Substitutions in a minibinder against a Pseudomonas phage tail protein

The target is a phage tail protein from Pseudomonas, possibly a single domain of it.

Target sequence: MSNPTPKSAGTFSLAIDNNNPVAFQLVVAFEEPNHIRITGEREEWGEQVKRMEFHLAKTITGGRYYLNSPEVKLVKAVSDWVNTKYQVKTLTLDINADHTTRHIVGQFQFTADEIDSQGSGIGITGKGDFNIEYS

Starting binder sequence: SEEEILKEEFEELIEAAIEELEEVIPEADPEVAAKLEDFLDKINEVKESGEINLSALRKIYDAARFFLINGLGDPKEALAIYFRALDLAEKVKQ

Computed backbone of the complex, before any changes:
Amino acid sequence: MSNPTPKSAGTFSLAIDNNNPVAFQLVVAFEEPNHIRITGEREEWGEQVKRMEFHLAKTITGGRYYLNSPEVKLVKAVSDWVNTKYQVKTLTLDINADHTTRHIVGQFQFTADEIDSQGSGIGITGKGDFNIEYS
Amino acid sequence: SEEEILKEEFEELIEAAIEELEEVIPEADPEVAAKLEDFLDKINEVKESGEINLSALRKIYDAARFFLINGLGDPKEALAIYFRALDLAEKVKQ
């Protein structure tokens, strides 16, 4: 008999532009062969970003990371399902990690442009945090 | 071939989703069971059609998400289905 707890890996919130932070309803964190995958997702109607994904190096340590850091293997801001819509252009990610307890705490700030905007300047700024235990 | 590999991955994903649904439904509260039966019906339709497309994959993804949000079934299996559906959908989108 499986006990499916925790239902959530922890907390994960995101604020877009000057809007209030919104907590993701589904927060999952999972160690895969090549990275730790951290995902927040919500069903809330009207949200510009329904899913936020990070793939981090399994050995990531405490520190400040950027989009081009080798420890940041993927960052996605997804509008719905597989429609990314946004290309992340800049990222600052502050990490505290304890792999003995499998805990990662992060604070992040990013900018993203709408894919196929053809340089029209359509974009978003996001900031948020996560505090998760990965399985 | 790449197409044969995608088909095998898709069929395995369908079967994994159906198996998890069939394991959970008998133990779920009636309201939850009704929602799970609806997912199962949709996924069986996908299986019978044999079509590999984004709409079919979304149905599997939606079921896995429902498991995860509501703490249903085996969380490791639900996570596997969730991510497998997303990853396969990215391949199909290409």

Every structure and binding outcome described here comes from computation, not from experiment.

Mutant 1 is L54->M/R65->N, both in binder helix 3, and the target is predicted to be bound worse than by the parent, the starting design. Methionine 54 trades contact with target V82 for W81. R65 forms a salt bridge with target E41, which the short, neutral asparagine only grazes. The lost charge pair is a plausible cause, though the substitutions are not separated. The parent stays.

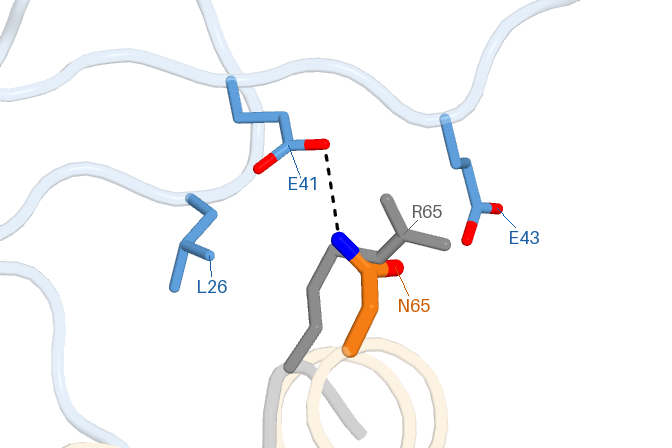
R65->N near target L26, E41 and E43, with the old side chain gray, the new one orange and target residues blue. Throughout, dashed lines are the polar contacts of just the one model drawn; the text counts only contacts that most of the models share.

Mutant 2 is Y82->T, in binder helix 4, and predicted affinity is reduced. The tyrosine lies against target L26 and hydrogen bonds to E41, while threonine makes no lasting contact. It also has a hydroxyl, but apparently lacks the reach to use it. Y82 is retained.

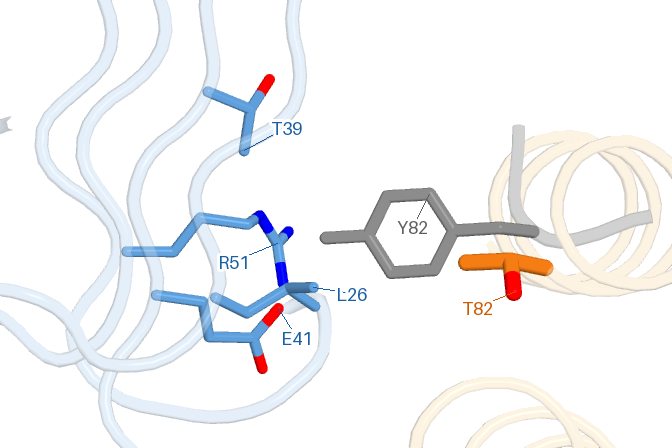
Y82->T with target L26, T39, E41 and R51.

Mutant 3 makes F83->L/A89->G in helix 4, and recognition of the target is expected to improve. Leucine 83 keeps the contact with target R37 and exchanges V28 for F30. Glycine 89 only brushes target W81 and V82, where alanine rested on W81. Binder E90 gains contact with V82, while binder Y61 loses a hydrogen bond to target R51. Smaller side chains may let the helix settle more comfortably, but neither can be credited alone. This mutant becomes the parent.

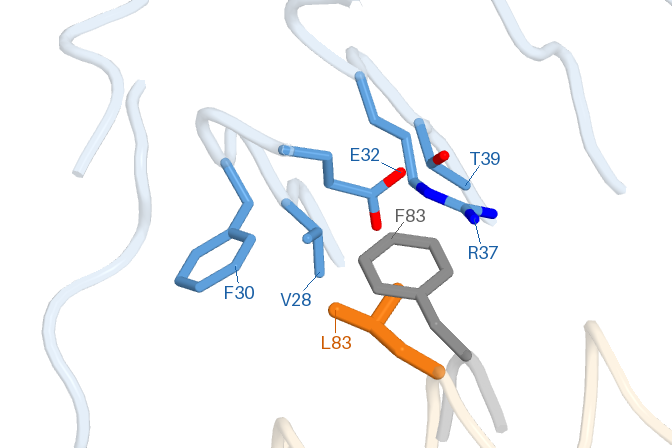
F83->L with target V28, F30, E32, R37 and T39.

Mutant 4, G89->W: predicted binding deteriorates sharply versus the parent. The tryptophan does meet target W81 and V82, but binder E90 and K93 both lose V82, including the hydrogen bond from K93 to its backbone. The bulky ring probably holds the end of helix 4 away from this target loop. G89 stays.

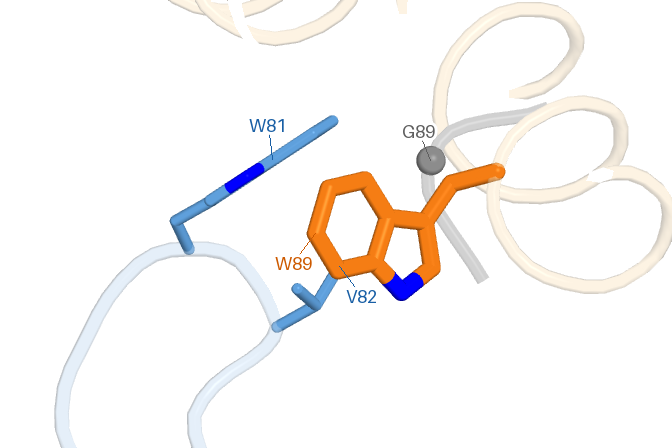
G89->W beside target W81 and V82.

Following R58->K/L86->E in mutant 5, the target is predicted to be bound worse than by the parent. In helix 3, lysine 58 still touches target W81 but lacks arginine's salt bridge to D80. In helix 4, glutamate 86 forms salt bridges with target R37 and R51, yet gives up leucine's contact with W81 and sits near the like charge of E53. The new charge pairs apparently do not cover the combined costs, and neither substitution is kept.

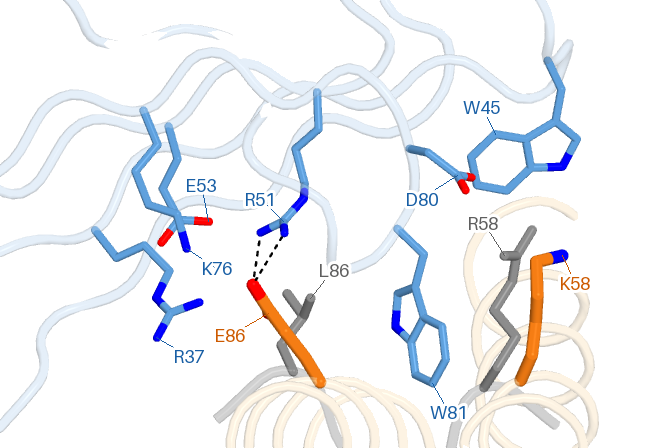
L86->E and R58->K with target R37, R51, E53, D80 and W81.

Mutant 6 is L79->F/G89->A, both in helix 4, and modelled affinity falls. Phenylalanine 79 touches only target V28, where leucine also reached F30. Alanine 89 regains W81 and binder Y61 bonds to target R51 again, but binder E90 loses V82 and binder R65 loses a salt bridge to target E43. This partly reverses the contact changes of mutant 3, so added bulk at either position could be responsible. The parent is unchanged.

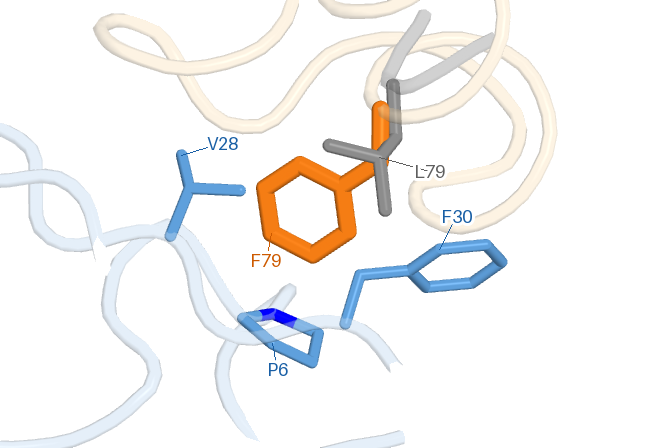
L79->F with target P6, V28 and F30.

With Y61->A in helix 3, mutant 7, recognition is expected to deteriorate greatly. Alanine still touches target W81 but cannot make the tyrosine's hydrogen bond to E41, and the bridge from binder R65 to target E43 also goes. Tyrosine seems valuable because one side chain serves both an aromatic and an acidic partner. Y61 is retained.

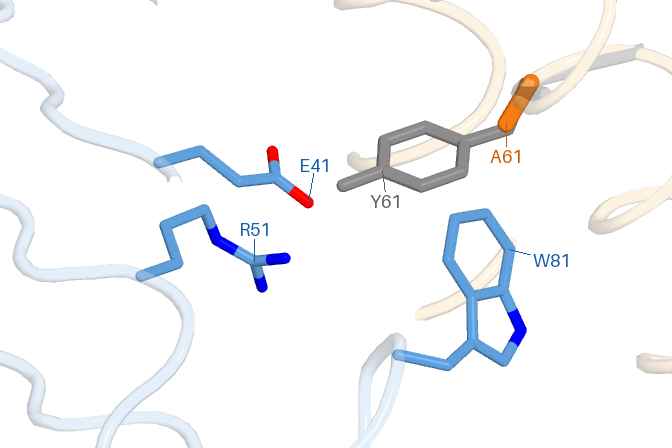
Y61->A with target E41, R51 and W81.

Mutant 8, L57->V/L68->V: predicted binding holds about steady versus the parent. These helix 3 valines keep the leucines' partners, target W81 for position 57 and L26 for position 68, although binder L79 loses F30 and binder L86 loses W81. Both sites appear to tolerate a shorter hydrophobic side chain. With no gain, the parent stays.

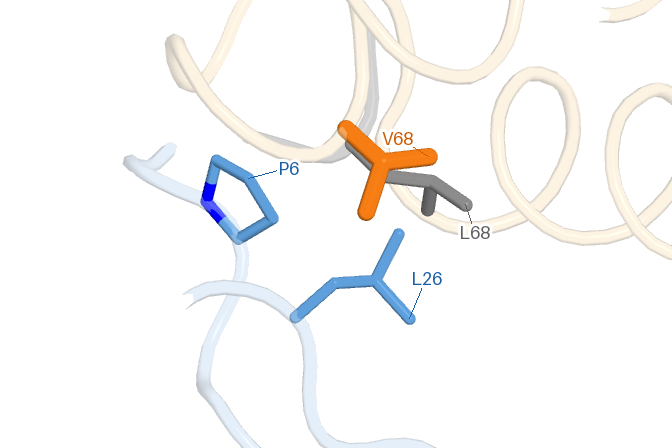
L68->V with target P6 and L26.

Mutant 9 carries L86->H, and the target is predicted to be bound less well than by the parent. Histidine stays against target R51 and adds a hydrogen bond to it, but no longer touches W81, and binder L79 loses F30. A polar ring may suit this spot less than an aliphatic side chain, even with the extra bond. It is not kept.

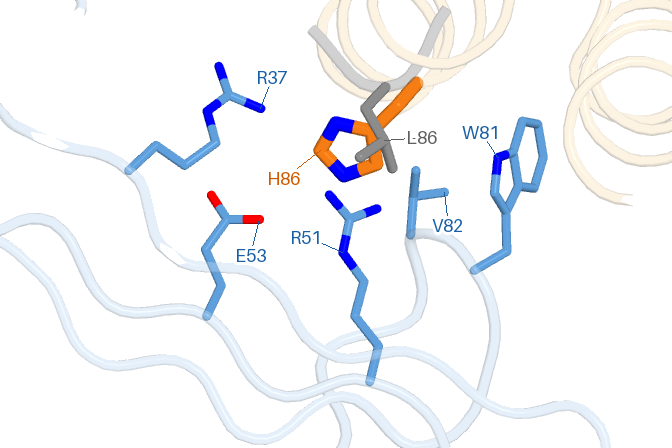
L86->H with target R37, R51, E53, W81 and V82.

Mutant 10 is R65->H/G73->L, and computed affinity is greatly reduced. Histidine 65 touches target E41 and E43 but makes neither of arginine's salt bridges, which echoes mutant 1. Binder position 73, in the loop between helices 3 and 4, has no stable target contact before or after, though replacing a loop glycine could strain the turn. Either may contribute, and both are dropped.

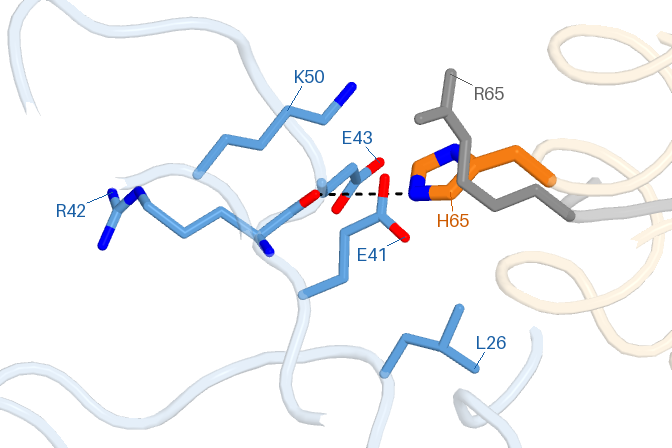
R65->H with target L26, E41, R42 and E43.

With P75->M, mutant 11, recognition is expected to continue essentially unaltered. Near the start of helix 4, the proline rests on target P6, and methionine moves to the adjacent T5. Swapping one peripheral contact for another seems to matter little, and the parent stays.

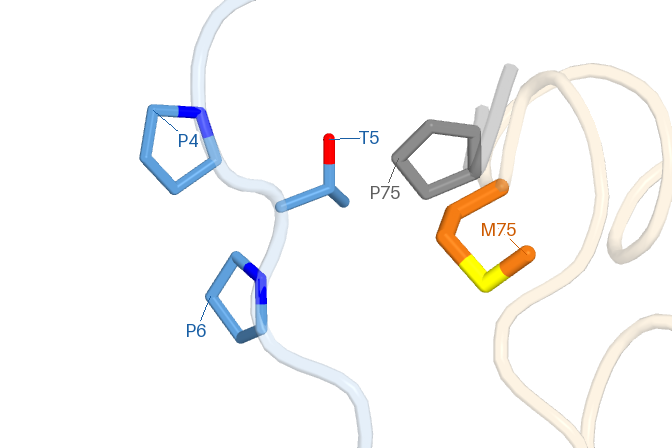
P75->M beside target P4, T5 and P6.

Mutant 12, L86->W: predicted binding deteriorates markedly versus the parent. Tryptophan adds target V78 and V82 to leucine's partners, R51 and W81, and binder Y61 and Y82 gain hydrogen bonds to R51. However, binder L79 loses F30 and binder E90 loses V82. As in mutant 4, a large ring may disturb the seating of helix 4 despite its added contacts. It is discarded.

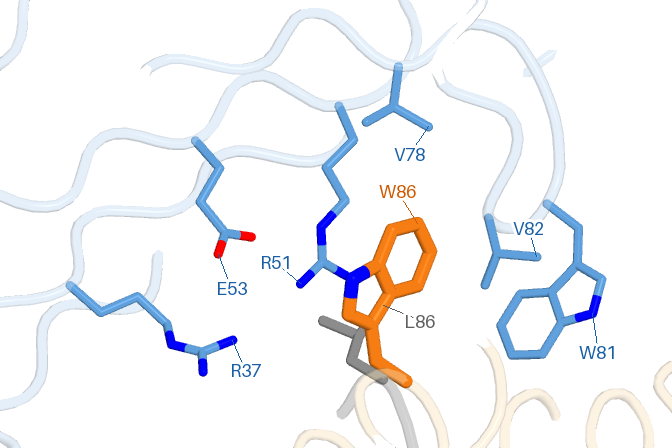
L86->W with target R37, R51, E53, V78, W81 and V82.

Following L86->I in mutant 13, the target is predicted to be bound better than by the parent. The contacts do not explain this: isoleucine keeps target R51 but drops W81, while binder R65 loses its bridge to E43 and binder L79 loses F30. Those same losses therefore cannot by themselves account for earlier setbacks. Set beside glutamate, histidine and tryptophan, the result suggests a preference for a compact aliphatic side chain here. This is the new parent.

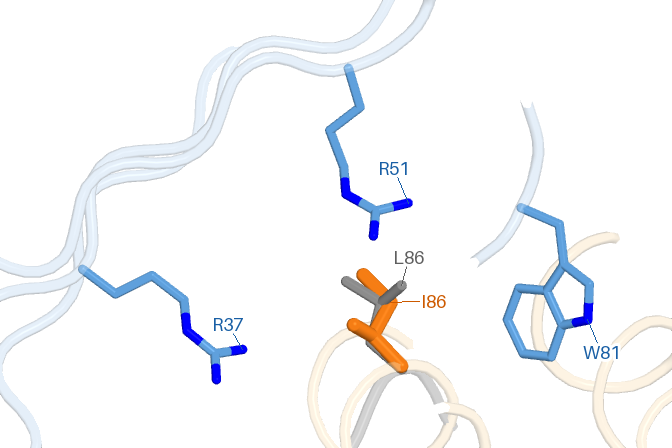
L86->I with target R37, R51 and W81.

Mutant 14 is L57->Y/L83->R/G89->M/E90->D, and predicted affinity drops steeply. Tyrosine 57 loses target W81, and methionine 89 finds no lasting partner. Arginine 83 keeps F30 but trades R37 for E32. Aspartate 90 bridges to target R51 as well as K76, but loses V82 and lies near E53. The binder shifts on the target, and binder K93 loses its backbone hydrogen bond to V82. Three enlarged side chains may spoil the fit, though no single cause is isolated. None is kept.

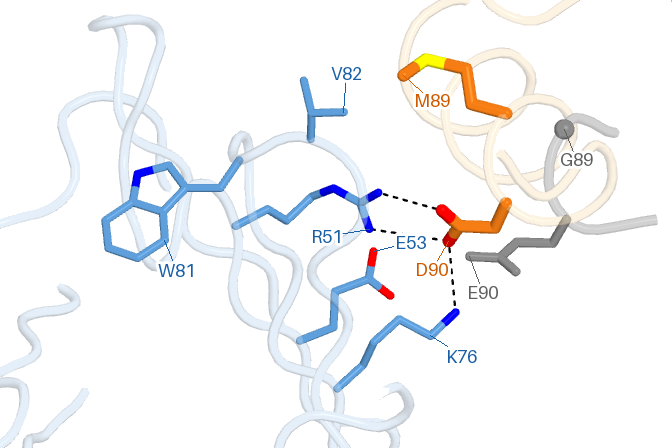
E90->D and G89->M with target R51, E53, K76, W81 and V82.

Mutant 15 makes I14->V/P75->Q/L79->A/K91->A, and recognition is expected to improve. Binder positions 14, in helix 1, and 91, in helix 4, stay clear of the target, and glutamine 75 only skims target T5. Alanine 79 touches both V28 and F30, where the parent's leucine met only V28, and binder Y82 gains target T39. A smaller residue at 79 may let the helix approach the target strands more closely, but the credit belongs to the set. All four are carried forward.

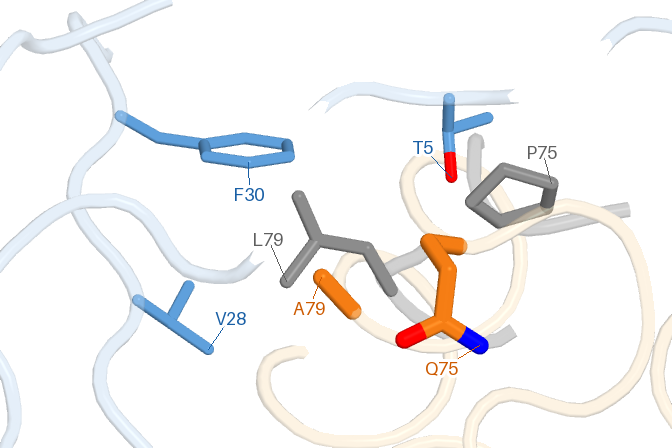
L79->A and P75->Q with target T5, V28 and F30.

Mutant 16, L57->D/Y82->V: predicted binding deteriorates severely versus the parent. No reliable binding arrangement emerges, so the new contacts cannot be read. Aspartate puts a charge where leucine met target W81, and valine removes the tyrosine that spanned target L26, T39 and E41 and hydrogen bonded to E41. Mutant 2 makes the loss of Y82 a likely contributor. The parent stays.

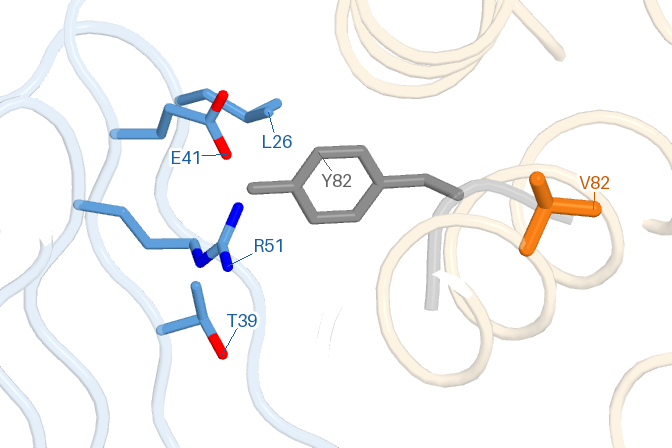
Y82->V with target L26, T39, E41 and R51.

Following N53->D/Q75->P/L83->E/I86->L in mutant 17, the target is predicted to be bound far worse than by the parent. Binder loop position 53 makes no firm contact either way, and proline 75 just grazes target K7. Glutamate 83 keeps leucine's partners, target V28, F30 and R37, but brings a charge to a partly hydrophobic patch near the acidic E32. Leucine 86 regains W81 while undoing the favorable change of mutant 13. Binder R58 also loses its bridge to D80, and binder A79 loses V28. The cost may be shared, and nothing is kept.

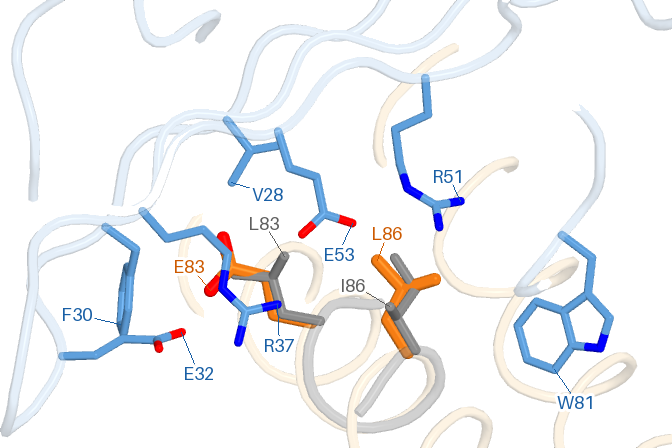
L83->E and I86->L with target V28, F30, E32, R37, R51 and W81.

Mutant 18 is E27->Q/A80->K, and predicted affinity improves. Binder position 27, in helix 1, is away from the interface. In helix 4, lysine 80 lies against target F30, which alanine hardly reached, and binder K93 gains a hydrogen bond to target N83. Lysine's long chain plausibly covers the aromatic ring, although both substitutions also make the binder less negative and their effects are not separated. Both are kept.

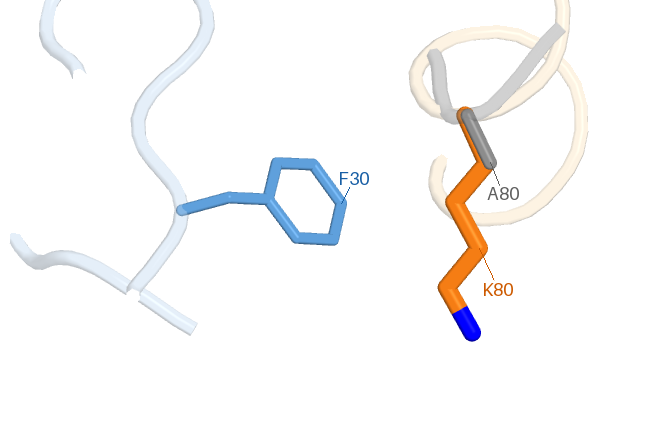
A80->K beside target F30.

Mutant 18 is the best design overall and is predicted to bind far better than the start, with a confidently modelled interface. It carries I14->V/E27->Q/P75->Q/L79->A/A80->K/F83->L/L86->I/A89->G/K91->A.

Final binder sequence: SEEEILKEEFEELVEAAIEELEEVIPQADPEVAAKLEDFLDKINEVKESGEINLSALRKIYDAARFFLINGLGDQKEAAKIYLRAIDLGEAVKQ

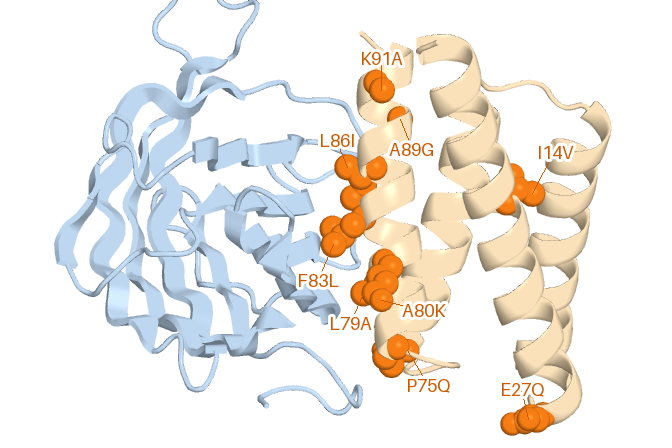
The final complex, with the target pale blue, the binder pale orange and side chains that differ from the start as orange spheres.

The predictions favor a binder whose helices 3 and 4 cover the target's strands and its D80 to N83 loop. Target E41 is central, taking hydrogen bonds from binder Y61 and Y82 and a salt bridge from R65. Shortening either tyrosine alone weakens predicted binding, as do both mutants that replace R65. Target W81 is met by binder Y61, by a modest hydrophobic residue at 57, and by R58, which also pairs with D80. Leucine or valine at binder 68 suits target L26.

Along helix 4, the predictions favor compact side chains: isoleucine at 86 against target R51 and, with support only from combined substitutions, alanine at 79 and leucine at 83 over target V28 and F30, and glycine at 89. The long K80 adds cover on F30. Binder D87 and E90 pair with target R37 and K76, and binder K93 holds target V82 and N83.

The models disfavor tryptophan at binder 86 or 89 and histidine at 86, and every mutant with a charge at 57, 83 or 86 fares worse, though always alongside other changes. Extra contacts or salt bridges alone do not ensure better predicted binding, which seems to depend on keeping the bonds to target E41 and letting helix 4 lie uncrowded.